# Side-chain swaps in a minibinder against a Brassica Myb/SANT-like protein

The target is a Myb/SANT-like domain-containing protein from Brassica.

Target sequence: MSVQQLVQQPGREHLPVLHPNPRPGHTTWFDKSSNGNSRSINNLMYSMLHTGYSKWSVIPREDRELWFRQFAQEFTWESGLTETVRQKFNEKAMDSYTKQINAWKTVWQKNKRPRYINGTVWEQLIVHWEKDDTAATS

Starting binder: DDDDYIELLEKMIEKNFKYKVKVVKLALEAIKEGGSEAIIGSYLYRIQTISEFIQQLIQNLQQAIEEKKQ

Predicted starting complex, target first:
């Protein structure tokens, strides 16, 4: 079932509603005042990450759509807005992922590791960073 | 973000269990009100999807705890 099909299903009236022009107490949107949205995106992405993708652009569309599908379990919107919501979700996820990869690289450069990163993700990221450093010196 | 990975997984598992309970309650209300098979089926699909996600999170948590022992 696609996210567009899911949003059209009955029985979603209890979910928080997203709208680009939010009304306080009724609808919300992807901005600083919607801290729950940003936290939900980060929590979904980092709890589901299974591969050490070195940057956002190499993350498969399937993985990003799976994350967006889980986001649609927490929020709803008017079905005509699905592509707008998907675009904004991807923008926020991309910003967060880029910042996180840079933070993890800094930890690696200090000869440390994050305590609770998925081990496979960490090893694969190290492989990428070692190649990047070699290429930069040439 | 300063949250550690184990805390993230624990929060996500707890949140999704609470979410599953809420959807189960909605399914029960729909059944009692004579809801259509489409409405009830929508809730059952969501319950199954939440359960699969929780199972994956529990597996990730178990792996993270094992790695910490090393």
């Amino acid at each position: 079932m696609s996210v567009q099909q899911l949003v059209q299903q009955p029985g979603r009236e209890h979910l928080p509603v997203l709208h680009p022009n939010p009304r306080p107490g009724h609808t919300t949107w992807f901005d600083k005042s919607s801290n729950g949205n940003s936290r939900s995106i980060n929590n979904l992405m980092y709890s589901m990450l299974h591969t050490g993708y070195s940057k956002w652009s190499v993350i498969p569309r399937e993985d990003r759509e799976l994350w967006f599908r889980q986001f649609a379990q927490e929020f709803t919107w008017e079905s005509g807005l699905t592509e707008t919501v998907r675009q904004k979700f991807n923008e926020k996820a991309m910003d967060s992922y880029t910042k996180q990869i840079n933070a993890w690289k800094t930890v690696w450069q200090k000869n440390k590791r994050p305590r609770y990163i998925n081990g496979t993700v960490w090893e694969q990221l190290i492989v990428h960073w070692e190649k990047d450093d070699t290429a930069a010196t040439s | 973000d300063d949250d550690d990975y184990i805390e993230l997984l624990e929060k996500m598992i707890e949140k999704n269990f609470k979410y599953k309970v809420k959807v189960v309650k909605l399914a029960l209300e729909a059944i009692k009100e004579g809801g259509s098979e489409a409405i009830i089926g929508s809730y059952l699909y969501r319950i199954q999807t939440i359960s699969e996600f929780i199972q994956q999170l529990i597996q990730n948590l178990q792996q993270a705890i094992e790695e910490k022992k090393q």

All structures and binding effects here are computed rather than measured, and may be mistaken.

## I6M and L8G

Swapping I6M and L8G into the binder's first helix reduces predicted binding, so the starting design remains the baseline. Ile6 has no steady partner, whereas Leu8 rests against the target's Asn43 and Tyr46. The variant cannot be placed reliably on the target. Glycine is the likelier cause, since it removes that packing and can loosen a helix, but the swaps are not tested separately.

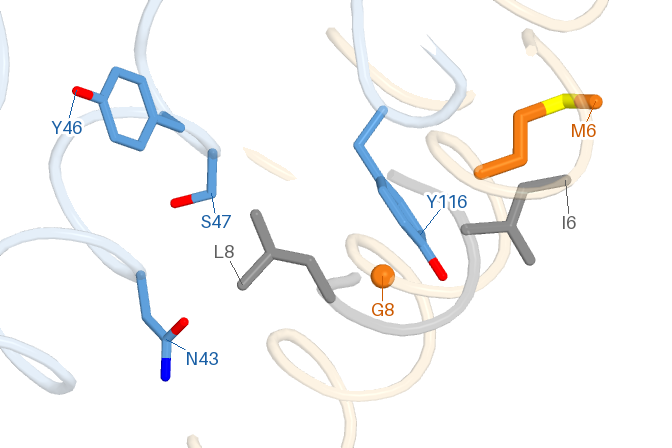
L8G and I6M with target Asn43, Tyr46, Ser47 and Tyr116, showing old side chains in gray, new ones in orange and target residues in blue. Throughout, dashed lines are the polar contacts of just the one model drawn; only those that persist from model to model count as bonds in the text.

## Q56I

With Q56I, in the second helix, predicted binding is essentially unchanged. Gln56 makes no lasting contact, and isoleucine only grazes the target's Met48. Elsewhere, binder Thr49 meets target Gln73 while binder Asp4 leaves target Tyr116. The baseline stands.

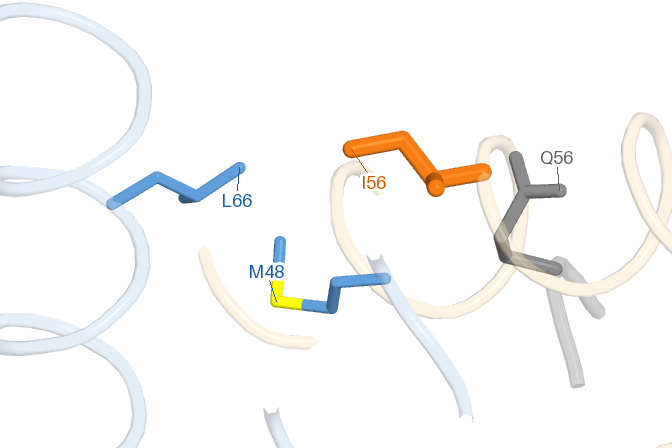
Q56I beside target Met48 and Leu66.

## F53G and Q56I

Pairing F53G with Q56I improves predicted binding, and both enter the baseline. Phe53 lies against the target's Leu44, Met48 and Gln70, while glycine just brushes the last two. A turn along the helix, however, Ile56 now settles onto the hydrophobic target residues Met48 and Leu66, and binder Thr49 gains packing with target Arg69 and a backbone hydrogen bond with Gln70. Since Q56I alone does little, removing the ring probably lets the second helix sit closer.

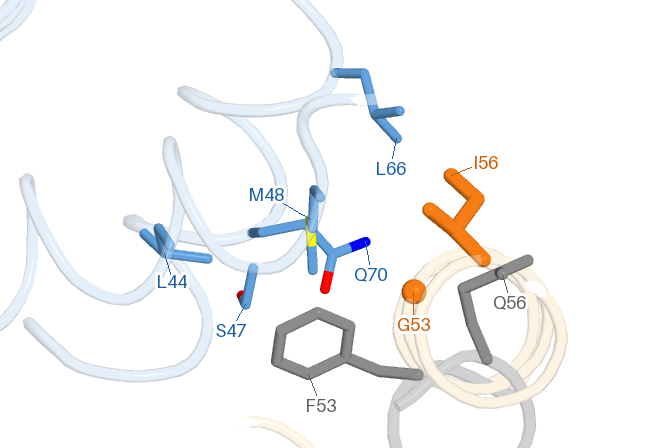
F53G and Q56I with target Leu44, Met48, Leu66 and Gln70.

## G53Y and E67T

Predicted binding is greatly reduced by G53Y and E67T, both in the second helix, and neither is kept. Tyr53 contacts target Leu44, Met48 and Gln70 and hydrogen-bonds to Ser47, but the first helix pays: Leu8 loses target Asn43 and Ser47, and Met12 loses target Leu44. The ring may wedge the binder away. Thr67 also gives up glutamate's faint contact with target Gly119 and Thr120, so it could share the blame.

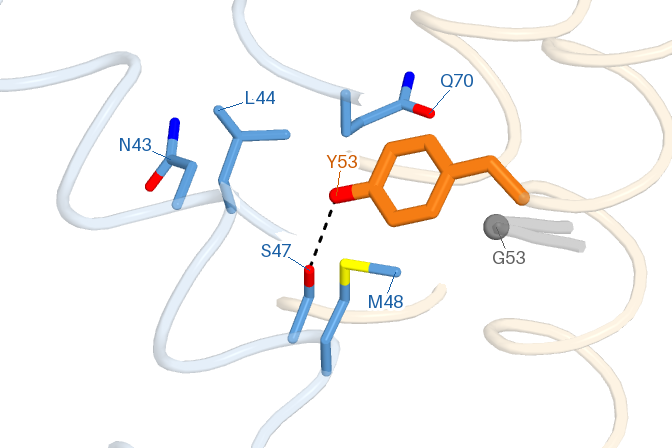
G53Y among target Leu44, Ser47, Met48 and Gln70.

## L26I

The first-helix swap L26I reduces predicted binding and is dropped. Leucine skims Gly11 in a target loop, and isoleucine sits against it more fully, so the contacts do not explain the loss. One possibility is that a beta-branched side chain suits this helix less well.

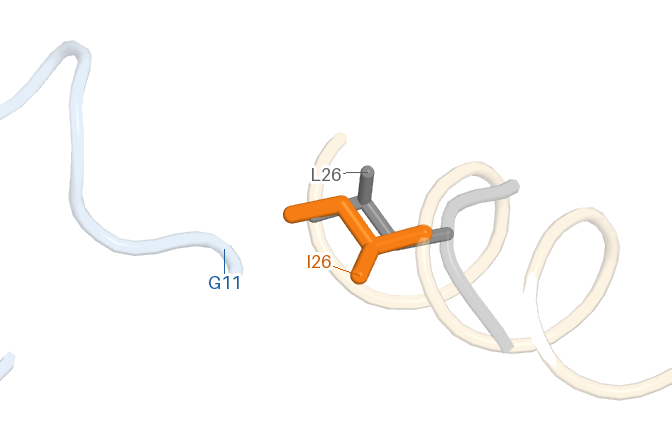
L26I next to target Gly11.

## Y5F and L9I

Together, Y5F and L9I in the first helix reduce predicted binding, leaving the baseline as it is. Tyr5 lies along the target's Tyr116, Ile117 and Asn118 and hydrogen-bonds to Asn118. Phenylalanine, lacking the hydroxyl, loses that bond and the Tyr116 contact. Ile9 hardly reaches target Ser47, against which leucine fits well. Either loss could matter.

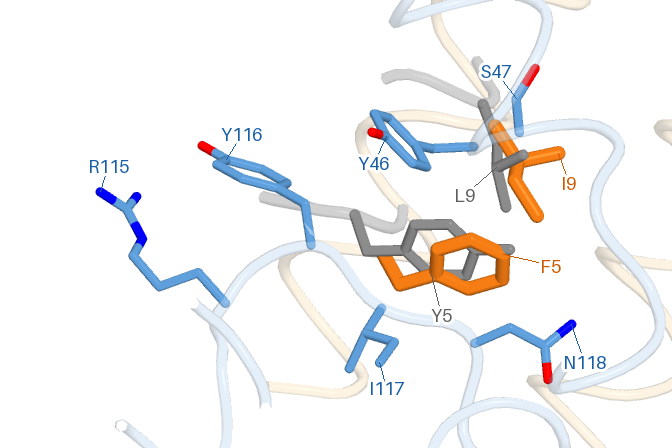
Y5F and L9I with target Ser47, Tyr116, Ile117 and Asn118.

## D1G

At the binder's N-terminus, D1G improves predicted binding and is carried forward. Aspartate and glycine both make only glancing contact with target Arg115, and the gain in packing is distant, between binder Leu26 and target Gly11. The local contacts offer no clear reason for the improvement.

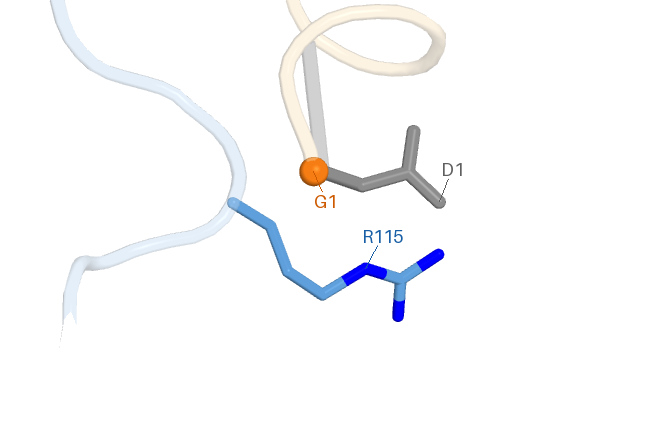
D1G near target Arg115.

## Y5H and L57F

A variant with Y5H and L57F, one in each helix, shows sharply reduced predicted binding and is set aside. In the baseline, Tyr5 covers the target loop from Tyr116 to Asn118, and Leu57 sits on target Ser47 and Met48. No dependable pose emerges for the variant. Histidine may cover the loop poorly, or phenylalanine may fit badly in leucine's place.

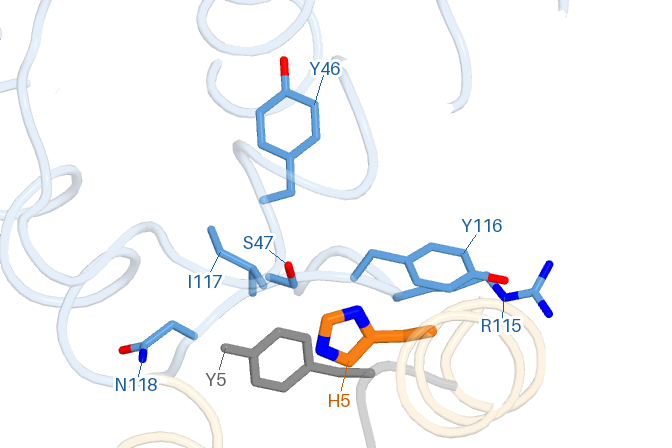
Y5H, with the variant laid onto the baseline's pose, near target Tyr116, Ile117 and Asn118.

## D4A

D4A, early in the first helix, leaves predicted binding about the same and is not adopted. Alanine keeps aspartate's contact with target Tyr116 but loses its salt bridge to Arg115, and the bridge from binder Asp2 to target Arg113 goes too. These charge pairs may contribute little, or a new hydrogen bond from binder Gln63 to target Asn118 may compensate.

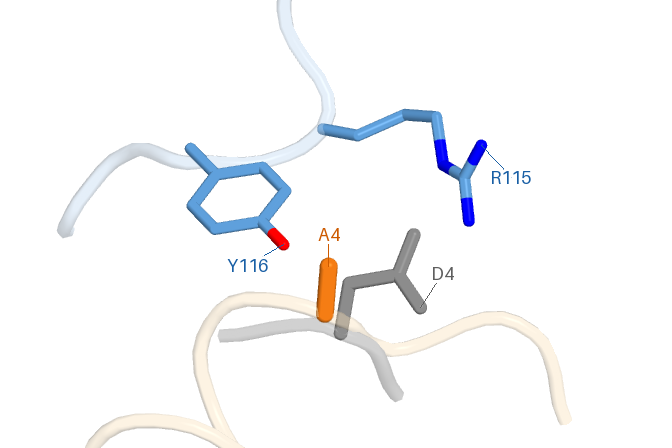
D4A beside target Arg115 and Tyr116.

## T49I

Predicted binding improves with T49I in the second helix, which joins the baseline. Isoleucine preserves threonine's packing against target Arg69 and the backbone hydrogen bond with Gln70, and it also reaches Gln73. The larger nonpolar side chain probably covers the carbon stems of these long polar residues better, enough to outweigh a lost salt bridge between binder Glu52 and target Arg69.

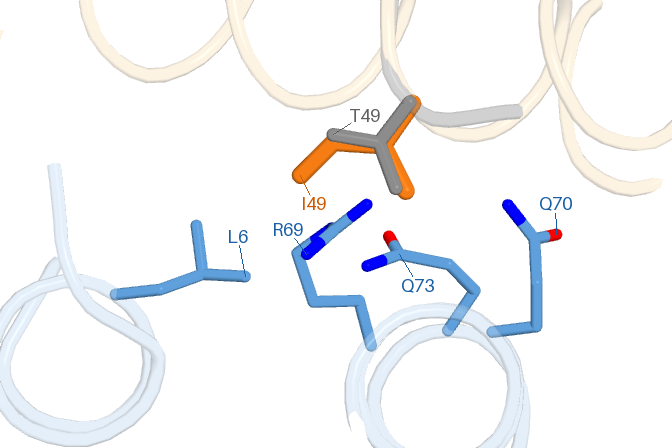
T49I with target Leu6, Arg69, Gln70 and Gln73.

## N60D

Further along that helix, N60D greatly reduces predicted binding, so Asn60 stays. Its amide hydrogen-bonds to the backbone of target Ser47, whereas the aspartate variant finds no trustworthy pose. Aspartate has nearly the same shape but cannot donate a hydrogen bond, and it would probably point a negative charge at a backbone carbonyl.

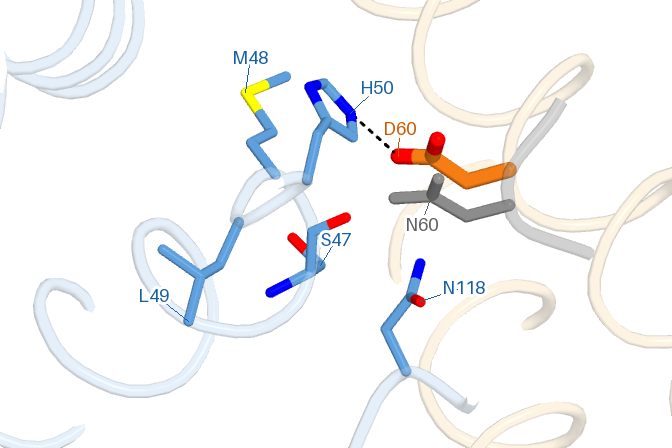
N60D near target Ser47, Met48, Leu49 and His50.

## Y43R and L57Y

Combining Y43R and L57Y in the second helix leaves predicted binding effectively unchanged, and the baseline holds. Arg43 replaces tyrosine's packing on target Gly11 with a hydrogen bond to its backbone, while binder Arg46 loses its own bond there. Tyr57 contacts target Ser47 and Met48 as leucine does. A ring thus seems tolerable at 57, which casts suspicion on Y5H in the earlier pair, although opposing effects could be cancelling here.

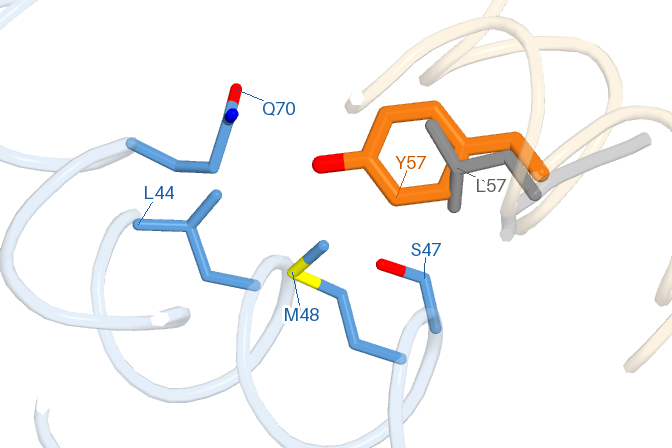
L57Y with target Leu44, Ser47, Met48 and Gln70.

## E10K and Y43Q

E10K and Y43Q improve predicted binding, and both pass into the baseline. Position 10, in the first helix, has no steady target contact with either side chain. Gln43 hydrogen-bonds to the backbone of target Gly11, while binder Ile39 gains packing on target Pro10 and binder Arg46 gains hydrogen bonds to target His14 and Gln73. Glutamine may help this stretch settle against the target loop, though Lys10 could contribute through overall charge.

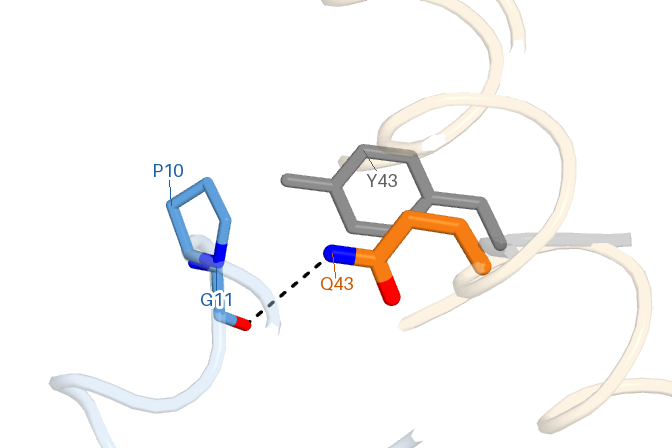
Y43Q beside target Pro10 and Gly11.

## M12N

Predicted binding holds about level with M12N in the first helix, and methionine is retained. Met12 spans target Asn43, Leu44 and Ser47. Asparagine instead hydrogen-bonds to Ser47, and binder Leu8 loses target Asn43. The new bond appears to roughly repay the lost packing.

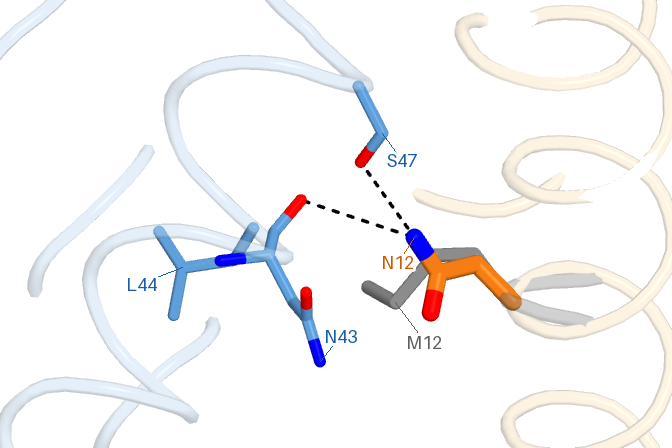
M12N with target Asn43, Leu44 and Ser47.

## M12W

At the same position, M12W strongly reduces predicted binding and is discarded. Tryptophan still contacts target Asn43 and Leu44 but exchanges Ser47 for Glu74, and binder Arg46 loses its hydrogen bond to target Gln73. Since methionine and asparagine both fit, the trouble is probably the rigid bulk of the indole.

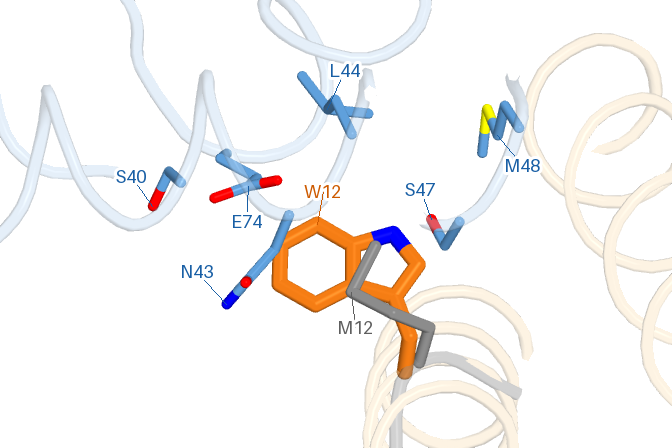
M12W among target Asn43, Leu44, Ser47 and Glu74.

## I49N

Putting I49N into the second helix reduces predicted binding, so isoleucine remains. Asparagine keeps the contact with target Arg69 and the backbone bond with Gln70 but no longer reaches Gln73, which also loses its hydrogen bond from binder Arg46. Both threonine and asparagine trail isoleucine, suggesting that nonpolar contact with Gln73 is what counts here.

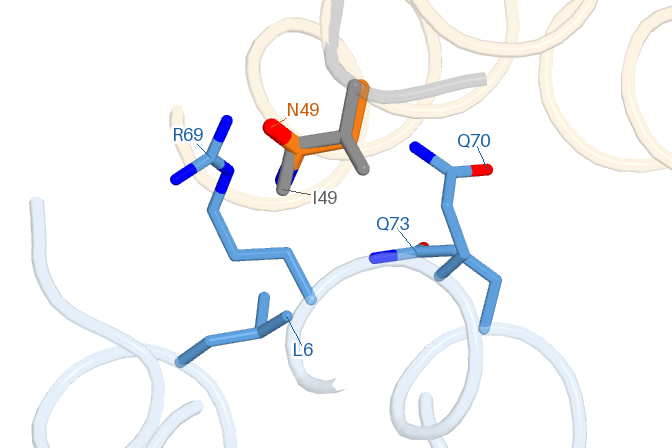
I49N with target Arg69, Gln70 and Gln73.

## L9Q and I50M

With L9Q in the first helix and I50M in the second, predicted binding is reduced, and neither is retained. Gln9 keeps leucine's contact with target Ser47 and adds a hydrogen bond to its backbone, while Met50 meets target Gln73 as isoleucine does. But binder Tyr5 loses target Tyr116, and binder Leu8 loses target Asn43 and Ser47. That looser packing may outweigh the added hydrogen bonds, including others near the binder's ends, though neither swap is isolated.

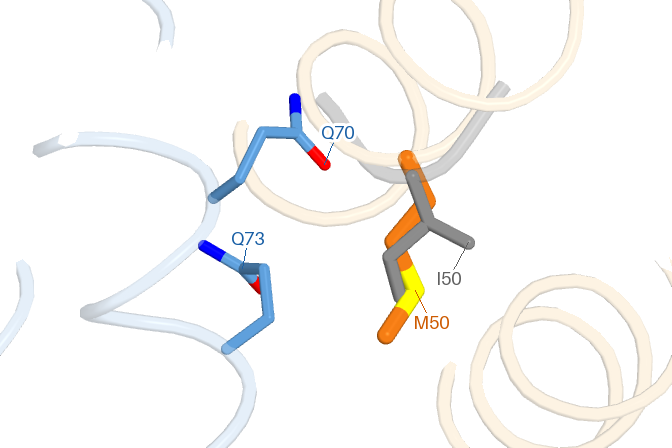
I50M beside target Gln70 and Gln73.

## What this target wants from a binder

The best design overall carries D1G, E10K, Y43Q, T49I, F53G and Q56I, and its predicted binding is greatly improved over the start, with a confidently modelled interface.

Final binder: GDDDYIELLKKMIEKNFKYKVKVVKLALEAIKEGGSEAIIGSQLYRIQIISEGIQILIQNLQQAIEEKKQ

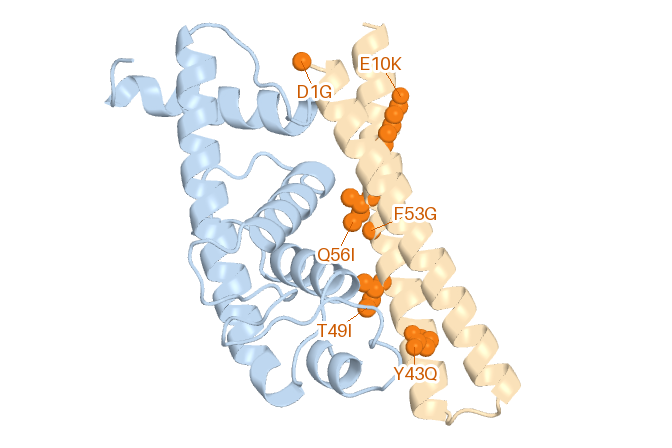
The final complex, with the target in pale blue, the binder in pale orange and side chains that differ from the start as orange spheres.

On the binder's first helix, the predictions favor tyrosine at 5 against the target's Tyr116 to Asn118 loop, and leucines at 8 and 9 on the target helix bearing Asn43 and Ser47, although that evidence comes from paired swaps. Position 12 accepts methionine or asparagine. Glycine is preferred to aspartate at the N-terminus, and the charge at 4 seems dispensable.

On the second helix, they favor isoleucine at 49 across target Arg69 and Gln73, and glycine at 53 together with isoleucine at 56, which reaches target Met48 and Leu66. Neutral amides suit the places that meet target backbone: Asn60 at Ser47 and, less certainly, Gln43 at Gly11.

The predictions argue against tryptophan at 12, isoleucine at 26, small polar residues at 49, aspartate at 60 and probably an aromatic ring at 53. Added local contact is best avoided when it costs the first helix its packing.